# An antibody Fv against a bacterial Ig-like domain

The target is a bacterial Ig-like domain-containing protein from Bacilli.

Target sequence: MTVKESSISTTGLTVIFENNSDEQGVYSEDFLLEEEVEGNWYEVPTIVDEYGFAEPGYELPPSKTEEFTVDWESLYGNLDSGNYRIIKSMANVREPGDYDDYYLAAQFTIE

Starting Fv, with heavy (H:) and light (L:) chains each numbered sequentially: VH: QVQLQQSGPELEKPGASVKISCKASGYTSIFDYMNWVKQSHGKSLEWIGLIDVGRGLTSYNQKFRGKATLTVDKSSSTAYMDLLSLTSEDSAVYFCARSQPIFGMFEYWGSGTPVTVSS VL: DIELTQSPAIMSASPGEKVTMTCSASSSVSYLHWYQQKSGTSPKRWIYDASTLASGVPGRFSGSGSGNSYSLTISSVEAEDDATYYCQQTSSSPRTFGSGTKVEIK

Predicted structure:
């Protein structure tokens, strides 16, 4: 997973998923933001107490590249200048009854 | 092994409140969602809502807004549900259940907490 | 809310019989799951995403369906299959469950 550099704003960005495997990928709208401060990663504070991610899975077929646009404004507001990473979960489905989860991260900078 | 240990049975009067606990042990993930489910005798399961254990974010079934309040103590890996203004209709077994981040299946279930409201 | 209608509510079977139960959704769903619950216990994950068996589920179980019509089949029932089976959708909020199919083994 990488960040589309031209898409970076204080309220969102587009990530690029590339499936270089023979396995079916599945991801959701869920995401987490962290900020790097003095070499350590901290969760970005949310600006709301209630939030529900929609739970449709998006497919990432073998050998495919997909773009996914994230808008975090309602959850995190406008980000300040700094170094961040976006974290997403990906499931790889090998066969019926057999999948595993990964975390995918991509760093980006505001300003 | 993931285990969800719930607090014991409750017997309450109408108008009271009760707080049910659900302590998680074993492996956890960065996306950790605790669901709460009501099961009335002879009725189907009803989803109450969920809490994101890491961020404290909640999502409620509109039917249970004002009835249930979900909270979490990260340091003890314990989720809580408060049931307010109890009536006999709140008599049920209440489960906590951890869900998958992508497919949403409830993979692990607590033992259940029976709540009886005398009328 | 998406309503899930399970049928039948109760069925009896002898060991070795094939049984099939259904779950009908009031509108199309993308994710439908099944749980097994034995009397006095918590539900257990059983079949997820219509057809994928959870770890440890016997191969005599199968699930099928899409959209708004789903089924669970036991090819040859055993005494340990005596339980109530619930379907659940997680495609939209609120998450909803079917009313259950109780399977009684003679």
């Amino acid at each position: 997973m990488t960040v589309k550099e031209s898409s970076i704003s204080t309220t969102g960005l587009t990530v690029i998923f590339e499936n270089n495997s023979d396995e079916q990928g599945v991801y959701s709208e869920d995401f987490l933001l962290e900020e790097e401060v003095e070499g350590n990663w901290y969760e970005v504070p949310t600006i709301v107490d209630e939030y529900g991610f929609a739970e449709p899975g998006y497919e990432l077929p073998p050998s495919k590249t997909e773009e996914f646009t994230v808008d975090w404004e309602s959850l995190y507001g406008n980000l300040d200048s700094g170094n961040y990473r976006i974290i997403k979960s990906m499931a790889n489905v090998r066969e019926p009854g057999d999948y595993d989860d990964y975390y995918l991260a991509a760093q980006f900078t505001i300003e | 092994q993931v285990q969800l240990q719930q607090s014991g049975p409750e017997l309450e009067k109408p108008g009271a409140s009760v707080k049910i606990s659900c302590k998680a042990s074993g492996y956890t993930s960065i996306f950790d969602y605790m669901n709460w489910v009501k099961q009335s005798h002879g009725k189907s399961l009803e989803w109450i809502g969920l809490i994101d254990v890491g961020r404290g974010l909640t999502s409620y079934n509109q039917k249970f807004r004002g009835k249930a309040t979900l909270t979490v103590d990260k340091s003890s890996s314990t989720a809580y549900m408060d049931l307010l203004s109890l009536t006999s209709e709140d008599s049920a077994v209440y489960f906590c259940a951890r869900s998958q981040p992508i497919f949403g299946m409830f993979e692990y279930w607590g033992s259940g907490t029976p709540v009886t409201v005398s009328s | 809310d998406i309503e899930l209608t399970q049928s039948p509510a109760i069925m009896s079977a002898s060991p070795g019989e094939k049984v099939t139960m259904t779950c009908s959704a009031s509108s199309s769903v993308s994710y439908l799951h099944w749980y097994q619950q034995k009397s006095g216990t918590s539900p257990k994950r059983w079949i997820y995403d219509a057809s994928t068996l959870a770890s440890g589920v016997p191969g005599r179980f199968s699930g099928s369906g899409s959209g708004n019509s789903y089924s669970l089949t036991i090819s040859s029932v055993e005494a340990e299959d005596d339980a109530t089976y619930y379907c659940q959708q997680t495609s939209s909020s609120p998450r909803t469950f079917g009313s259950g199919t109780k399977v009684e083994i003679k």

The structures and effects described here are predictions from a structural model, plausible but never tested by measurement.

## The heavy-chain loops

If you make H:F103A + H:E107F, predicted binding falls below that of the template, meaning the best design so far. In CDR-H3, H:Phe103 rests against Val26 and Tyr99 (unprefixed residues are the target's), and H:Glu107 hydrogen-bonds to Tyr99. Alanine is too short to replace the ring and phenylalanine cannot form that bond, so either loss could be responsible.

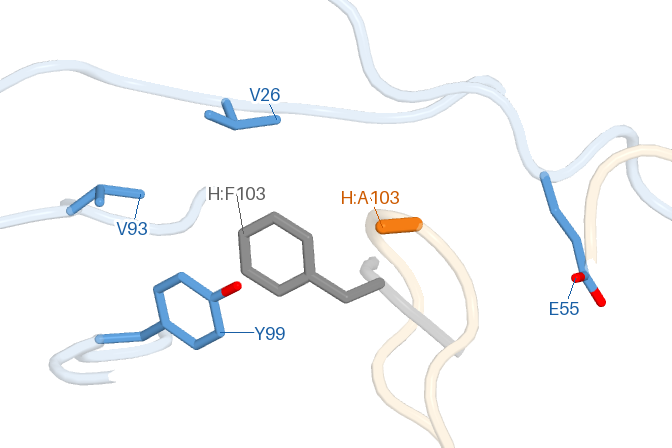
H:F103A near Val26, Glu55 and Tyr99, with the old side chain gray, the new one orange and target residues blue. In every panel, a dashed line is a polar contact in that particular model; only those that persist from model to model count as bonds in the text.

With H:F31Y + H:P101I in place, the target is predicted to be engaged far worse, with no reliable docking. H:Phe31 of CDR-H1 normally nestles among Asp30, Phe31, Leu32, Ile87, Lys88, Ser89 and Tyr103. An added hydroxyl may not fit there, or removing H:Pro101, which only grazes the target, may reshape CDR-H3.

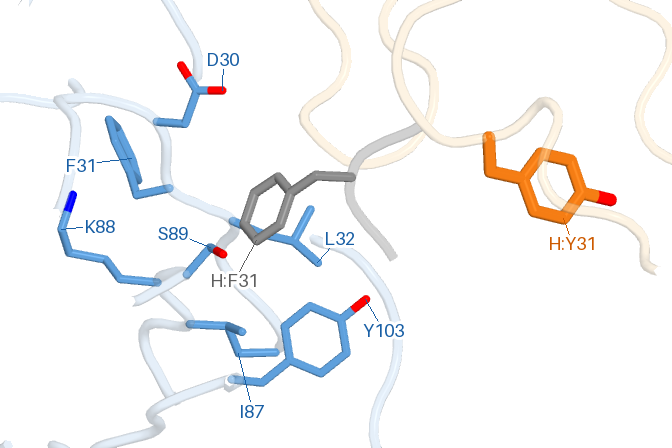
H:F31Y overlaid on the template's pose, near Phe31, Leu32, Ile87 and Tyr103.

The takeaway for H:S59N + H:E107D is that predicted binding holds about steady, so the template stays. In CDR-H2, asparagine skims Tyr51 and Gly52 just as serine does. The shorter H:Asp107 loses the bond to Tyr99, which is either dispensable or offset by a new salt bridge between H:Lys74 and Glu43.

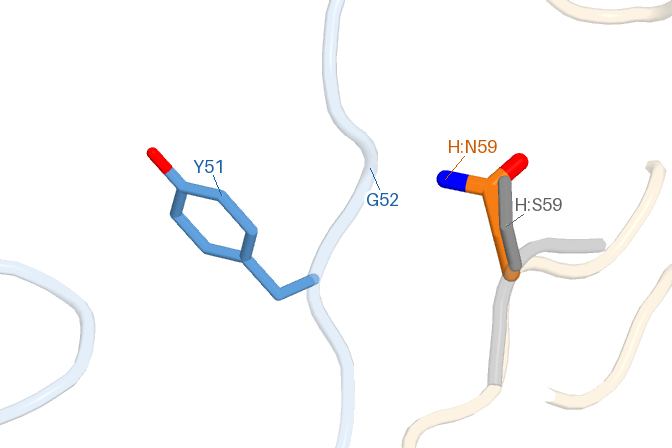
H:S59N beside Tyr51 and Gly52.

## Around Leu32 and Gly57

Comparing H:F31G + H:Y33F + L:Y48P with the template, the predicted advantage goes heavily to the template. The mutant finds no dependable placement. Glycine removes the ring from the H:Phe31 pocket, phenylalanine lacks the hydroxyl that H:Tyr33 offers Asp30, and proline replaces a framework ring lying against Tyr99. Their effects cannot be separated.

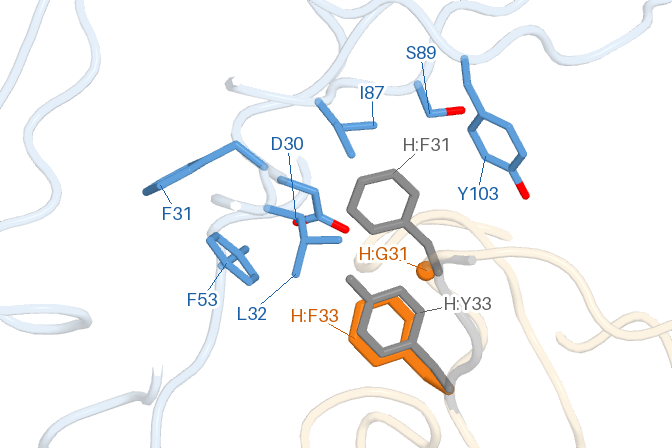
H:F31G + H:Y33F overlaid on the template's pose, near Asp30, Leu32, Phe53 and Tyr103.

The H:I30V + H:L57V mutant is predicted to bind far less strongly, and its position is uncertain. In the template, H:Ile30 leans on Tyr103 and bonds to it through the backbone, while H:Leu57 covers Thr46, Val48, Asp49 and Tyr51. Each change removes just one carbon, so these contacts do not readily explain such a large drop.

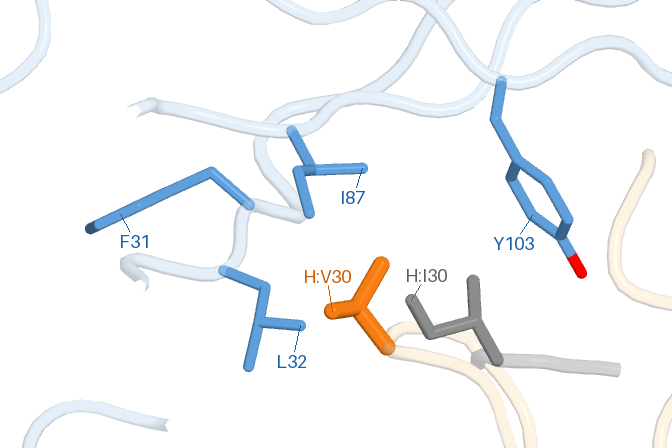
H:I30V overlaid on the template's pose, near Leu32, Ile87 and Tyr103.

Once H:R55Y + L:Y31T + L:Y48V is made, the binder is expected to grip far more loosely, without a settled orientation. H:Arg55 normally hydrogen-bonds to Tyr76 and the Phe31 backbone, an arrangement that rigid tyrosine probably cannot copy. The light chain also gives up rings that meet Pro56, Gly57 and Tyr99.

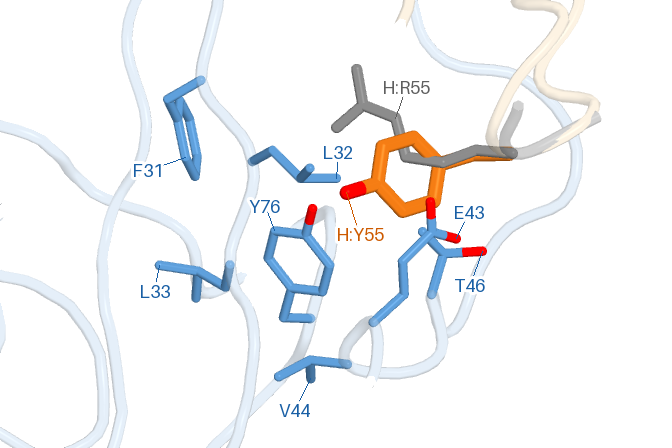
H:R55Y overlaid on the template's pose, near Phe31, Leu32 and Tyr76.

If you make H:Y33M + H:G54R + L:Y31W, predicted binding stays about level, and the template is kept. Methionine loses the hydrogen bond to Asp30, while H:Arg54 gains salt bridges to Glu34 and Glu43. In CDR-L1, tryptophan extends the packing to Val26 and Glu55 and bonds to the backbone of Glu55 instead of Gly57. Gains and losses may cancel.

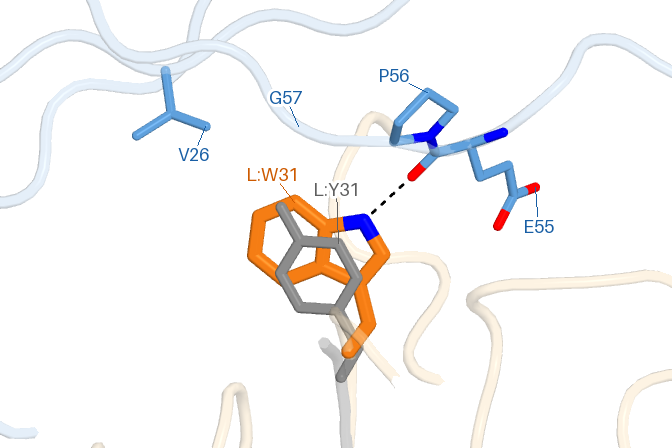
L:Y31W beside Val26, Glu55, Pro56 and Gly57.

With H:F31I + H:L57I + H:F103Y in place, modelled engagement is far worse, and no convincing complex forms. Isoleucine is hydrophobic, but it may match neither the flat ring of H:Phe31 nor the branching of H:Leu57. The new hydroxyl at H:103, formerly against Val26 and Tyr99, is another suspect.

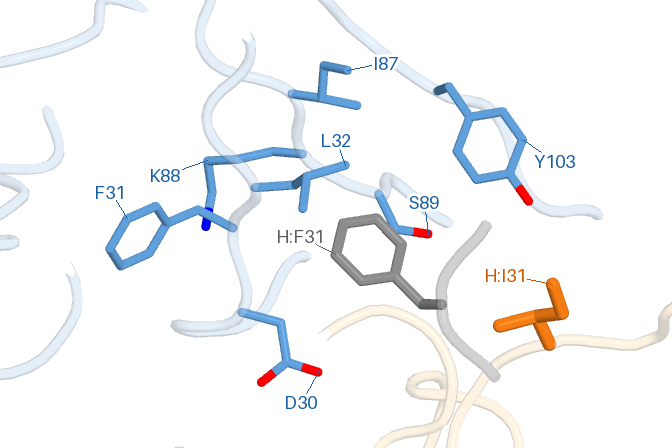
H:F31I overlaid on the template's pose, near Phe31, Leu32, Ile87 and Tyr103.

## CDR-H3 and the Val26–Ala91 surface

For H:I30K + H:I102W, the takeaway is that predicted binding improves, and this mutant becomes the template. Lysine keeps the Tyr103 contacts and adds packing on Leu32. Tryptophan retains Val26 and Ala91, trades Tyr27, Ser89 and Met90 for Tyr99 and Asp101, and forms a backbone hydrogen bond with Gly57. Its broad ring plausibly spans this surface better, and H:Tyr27 now bonds to Asp101 too.

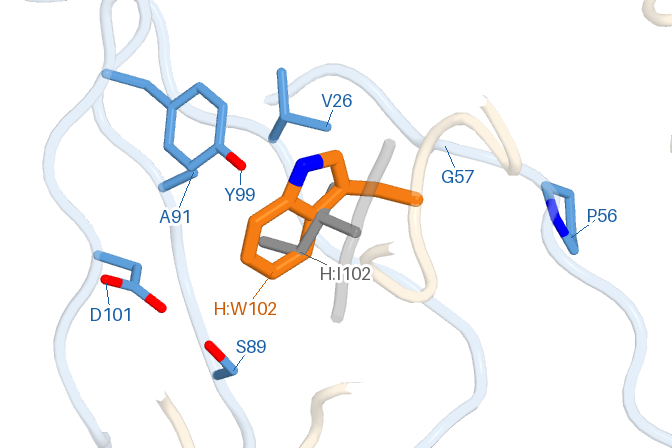
H:I102W among Val26, Gly57, Ala91, Tyr99 and Asp101.

Setting H:L50M + H:W102M + H:F103L against this template, the prediction favors the template. H:Met50 still meets Phe53, and H:103 makes little contact before or after. The clearest loss is at H:102, where methionine falls back toward Tyr27 and Ser89 and releases Tyr99, Asp101 and Gly57. H:Tyr27 also lets go of Asp101.

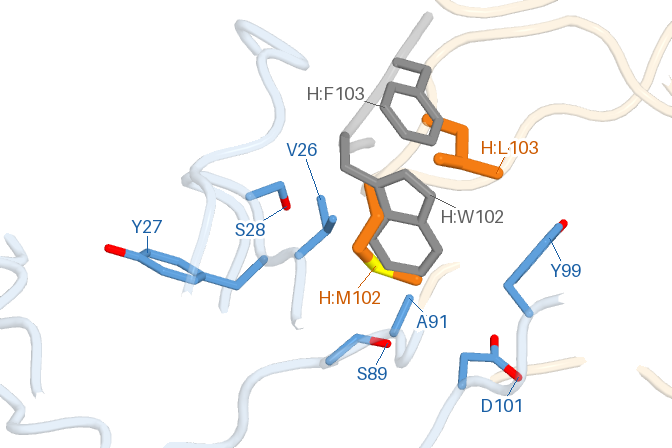
H:W102M + H:F103L near Val26, Ser89, Ala91 and Tyr99.

The H:F31V + H:S99R + L:Y31F mutant is computed to bind far less strongly and cannot be placed with confidence. Valine probably underfills the H:Phe31 pocket. Arginine adds bulk where H:Ser99 only brushes Glu55, and L:Phe31 lacks the hydroxyl for bonding to the Gly57 backbone.

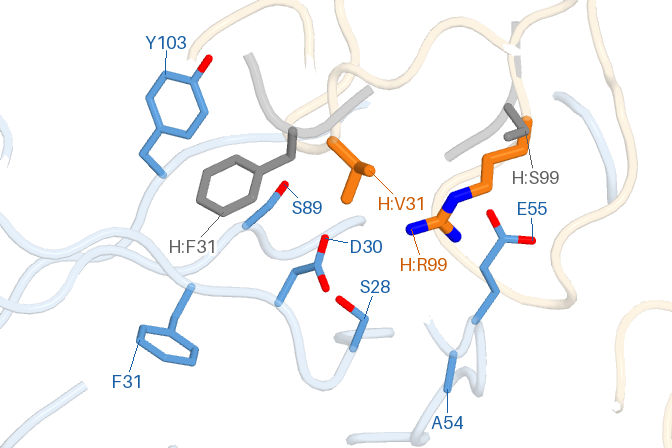
H:F31V + H:S99R overlaid on the template's pose, near Asp30, Phe31, Glu55 and Tyr103.

Once H:D52S + H:T58A + H:W102I is made, the predicted grip is looser. H:Ser52 still touches Phe53, but H:Ala58 loses threonine's bonds to Asp49, keeping the backbone pairing with Tyr51. H:Ile102 packs only against Val26. This again points to the value of tryptophan, though the CDR-H2 losses may contribute.

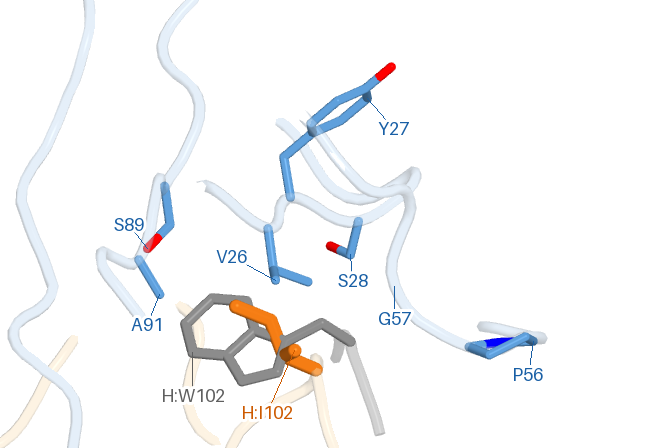
H:W102I near Val26, Gly57, Ser89 and Ala91.

## Asp30, Glu55 and the rim

If you make H:Y33R + H:G104N + L:T90K, predicted binding goes up, and this mutant is the next template. Arginine turns the hydrogen bond to Asp30 into a salt bridge while staying against Phe53. H:Asn104 bonds to Glu55, which glycine hardly reaches, and L:Lys90 remains at that residue's fringe. Positive charges and hydrogen-bond donors plausibly suit this acidic patch, although no change is tested alone.

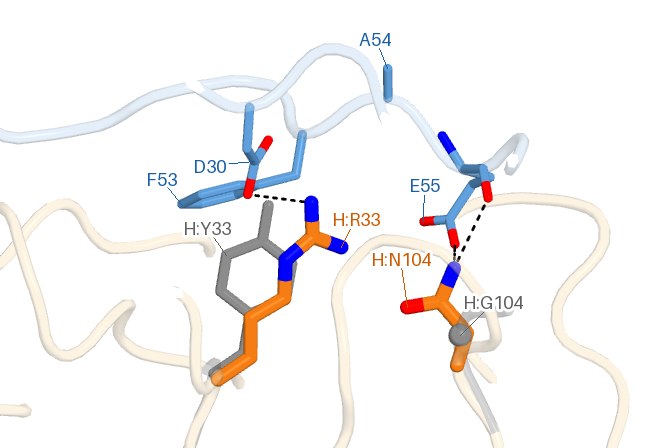
H:Y33R + H:G104N beside Asp30, Phe53 and Glu55.

With H:K30I + H:F103M in place, the target is predicted to be engaged about equally well, and the template stands. Isoleucine drops Leu32 but keeps Tyr103, and methionine sits on Pro96 as phenylalanine does. Lysine thus seems dispensable, suggesting that H:Trp102 supplied most of their earlier joint gain.

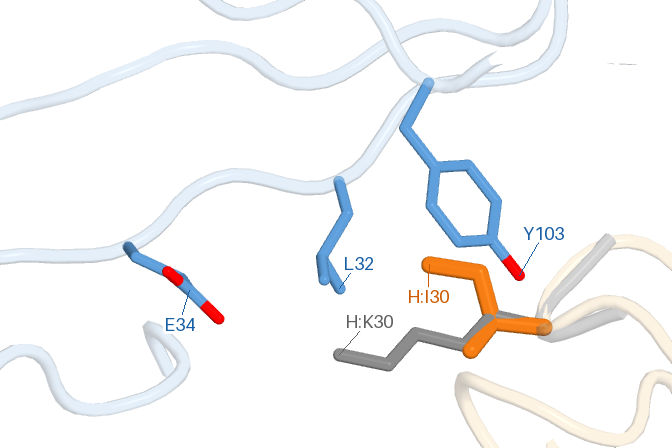
H:K30I near Leu32, Glu34 and Tyr103.

The takeaway for H:S29A + H:E107K is that predicted binding deteriorates. Alanine cannot make serine's hydrogen bond to Tyr103. Lysine loses glutamate's packing on Pro96 and Gly97 and its bond to the Gly97 backbone, so positive charge is apparently no general remedy on this acidic target.

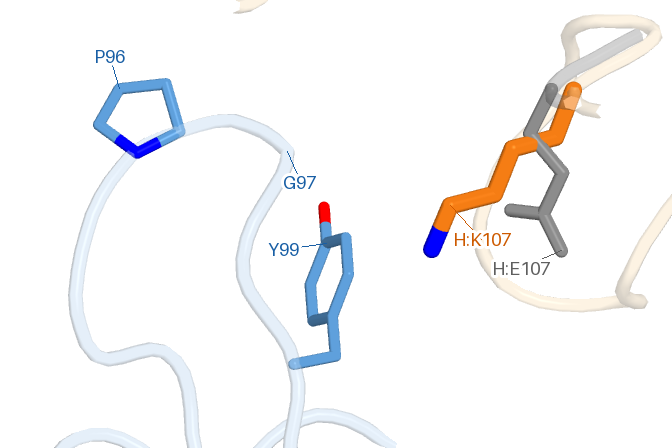
H:E107K near Pro96, Gly97 and Tyr99.

Between H:K30T + H:D52G + H:Q100H and the template, the template has a large predicted advantage. Threonine bonds to Ser89 and Tyr103 but leaves Leu32, glycine abandons Phe53, and histidine touches Tyr99 without glutamine's hydrogen bond. H:Phe31 also loses its packing on Phe31 and Leu32, which may explain the size of the drop.

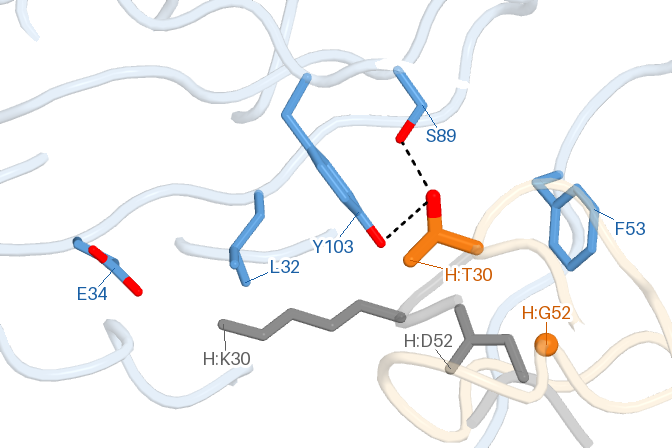
H:K30T + H:D52G near Leu32, Phe53, Ser89 and Tyr103.

The H:D32Y + H:R33M mutant is predicted to bind far less strongly. Methionine keeps Phe53 but forfeits the Asp30 salt bridge, while tyrosine loses aspartate's slight contact with Tyr99. Methionine at H:33 was tolerated in an earlier combination, so the bulky H:Tyr32 may share the blame, perhaps by disturbing CDR-H1.

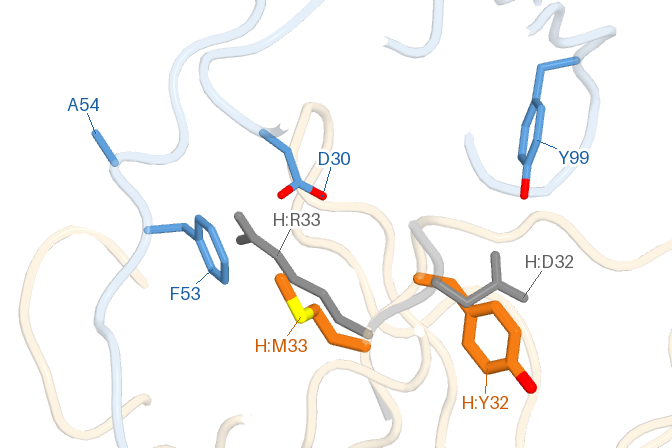
H:D32Y + H:R33M near Asp30, Phe53 and Tyr99.

## The whole interface

The best design carries H:I30K + H:Y33R + H:I102W + H:G104N + L:T90K. It is predicted to bind far better than the starting Fv, with moderate confidence in the modelled interface.

Final sequence: VH: QVQLQQSGPELEKPGASVKISCKASGYTSKFDRMNWVKQSHGKSLEWIGLIDVGRGLTSYNQKFRGKATLTVDKSSSTAYMDLLSLTSEDSAVYFCARSQPWFNMFEYWGSGTPVTVSS VL: DIELTQSPAIMSASPGEKVTMTCSASSSVSYLHWYQQKSGTSPKRWIYDASTLASGVPGRFSGSGSGNSYSLTISSVEAEDDATYYCQQKSSSPRTFGSGTKVEIK

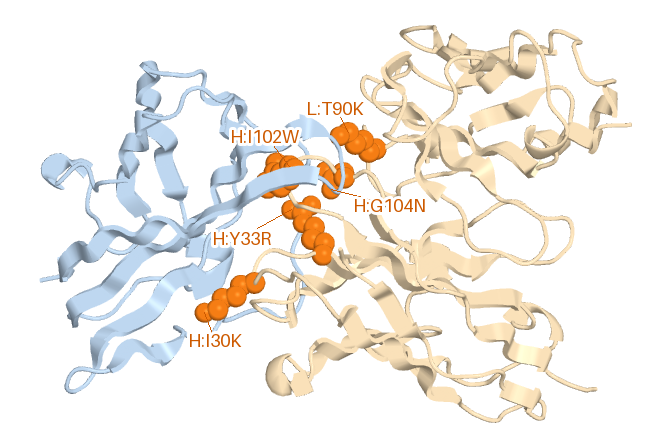
The final complex, with the target pale blue, the binder pale orange and side chains that differ from the start as orange spheres.

The predictions favor phenylalanine at H:31, in the pocket lined by Leu32, Ile87 and Tyr103, and tryptophan at H:102, across Val26, Ala91 and Tyr99. For the acidic patch they favor arginine at H:33, facing Asp30, and a donor such as asparagine at H:104, facing Glu55. They also support keeping H:Arg55 against the Phe31 backbone, H:Leu57 and H:Thr58 along the loop from Thr46 to Tyr51, and the polar contacts of H:Ser29 and H:Gln100. There is some latitude for lysine or isoleucine at H:30, serine or asparagine at H:59, and phenylalanine or methionine at H:103.

The predictions weigh against replacing H:Phe31, shrinking H:Trp102, putting valine or isoleucine at H:57, stripping the side chain from H:52, and giving up the acid at H:107. Every mutant combines changes, so these are inferred preferences, best supported at H:31 and H:102, where the pattern repeats.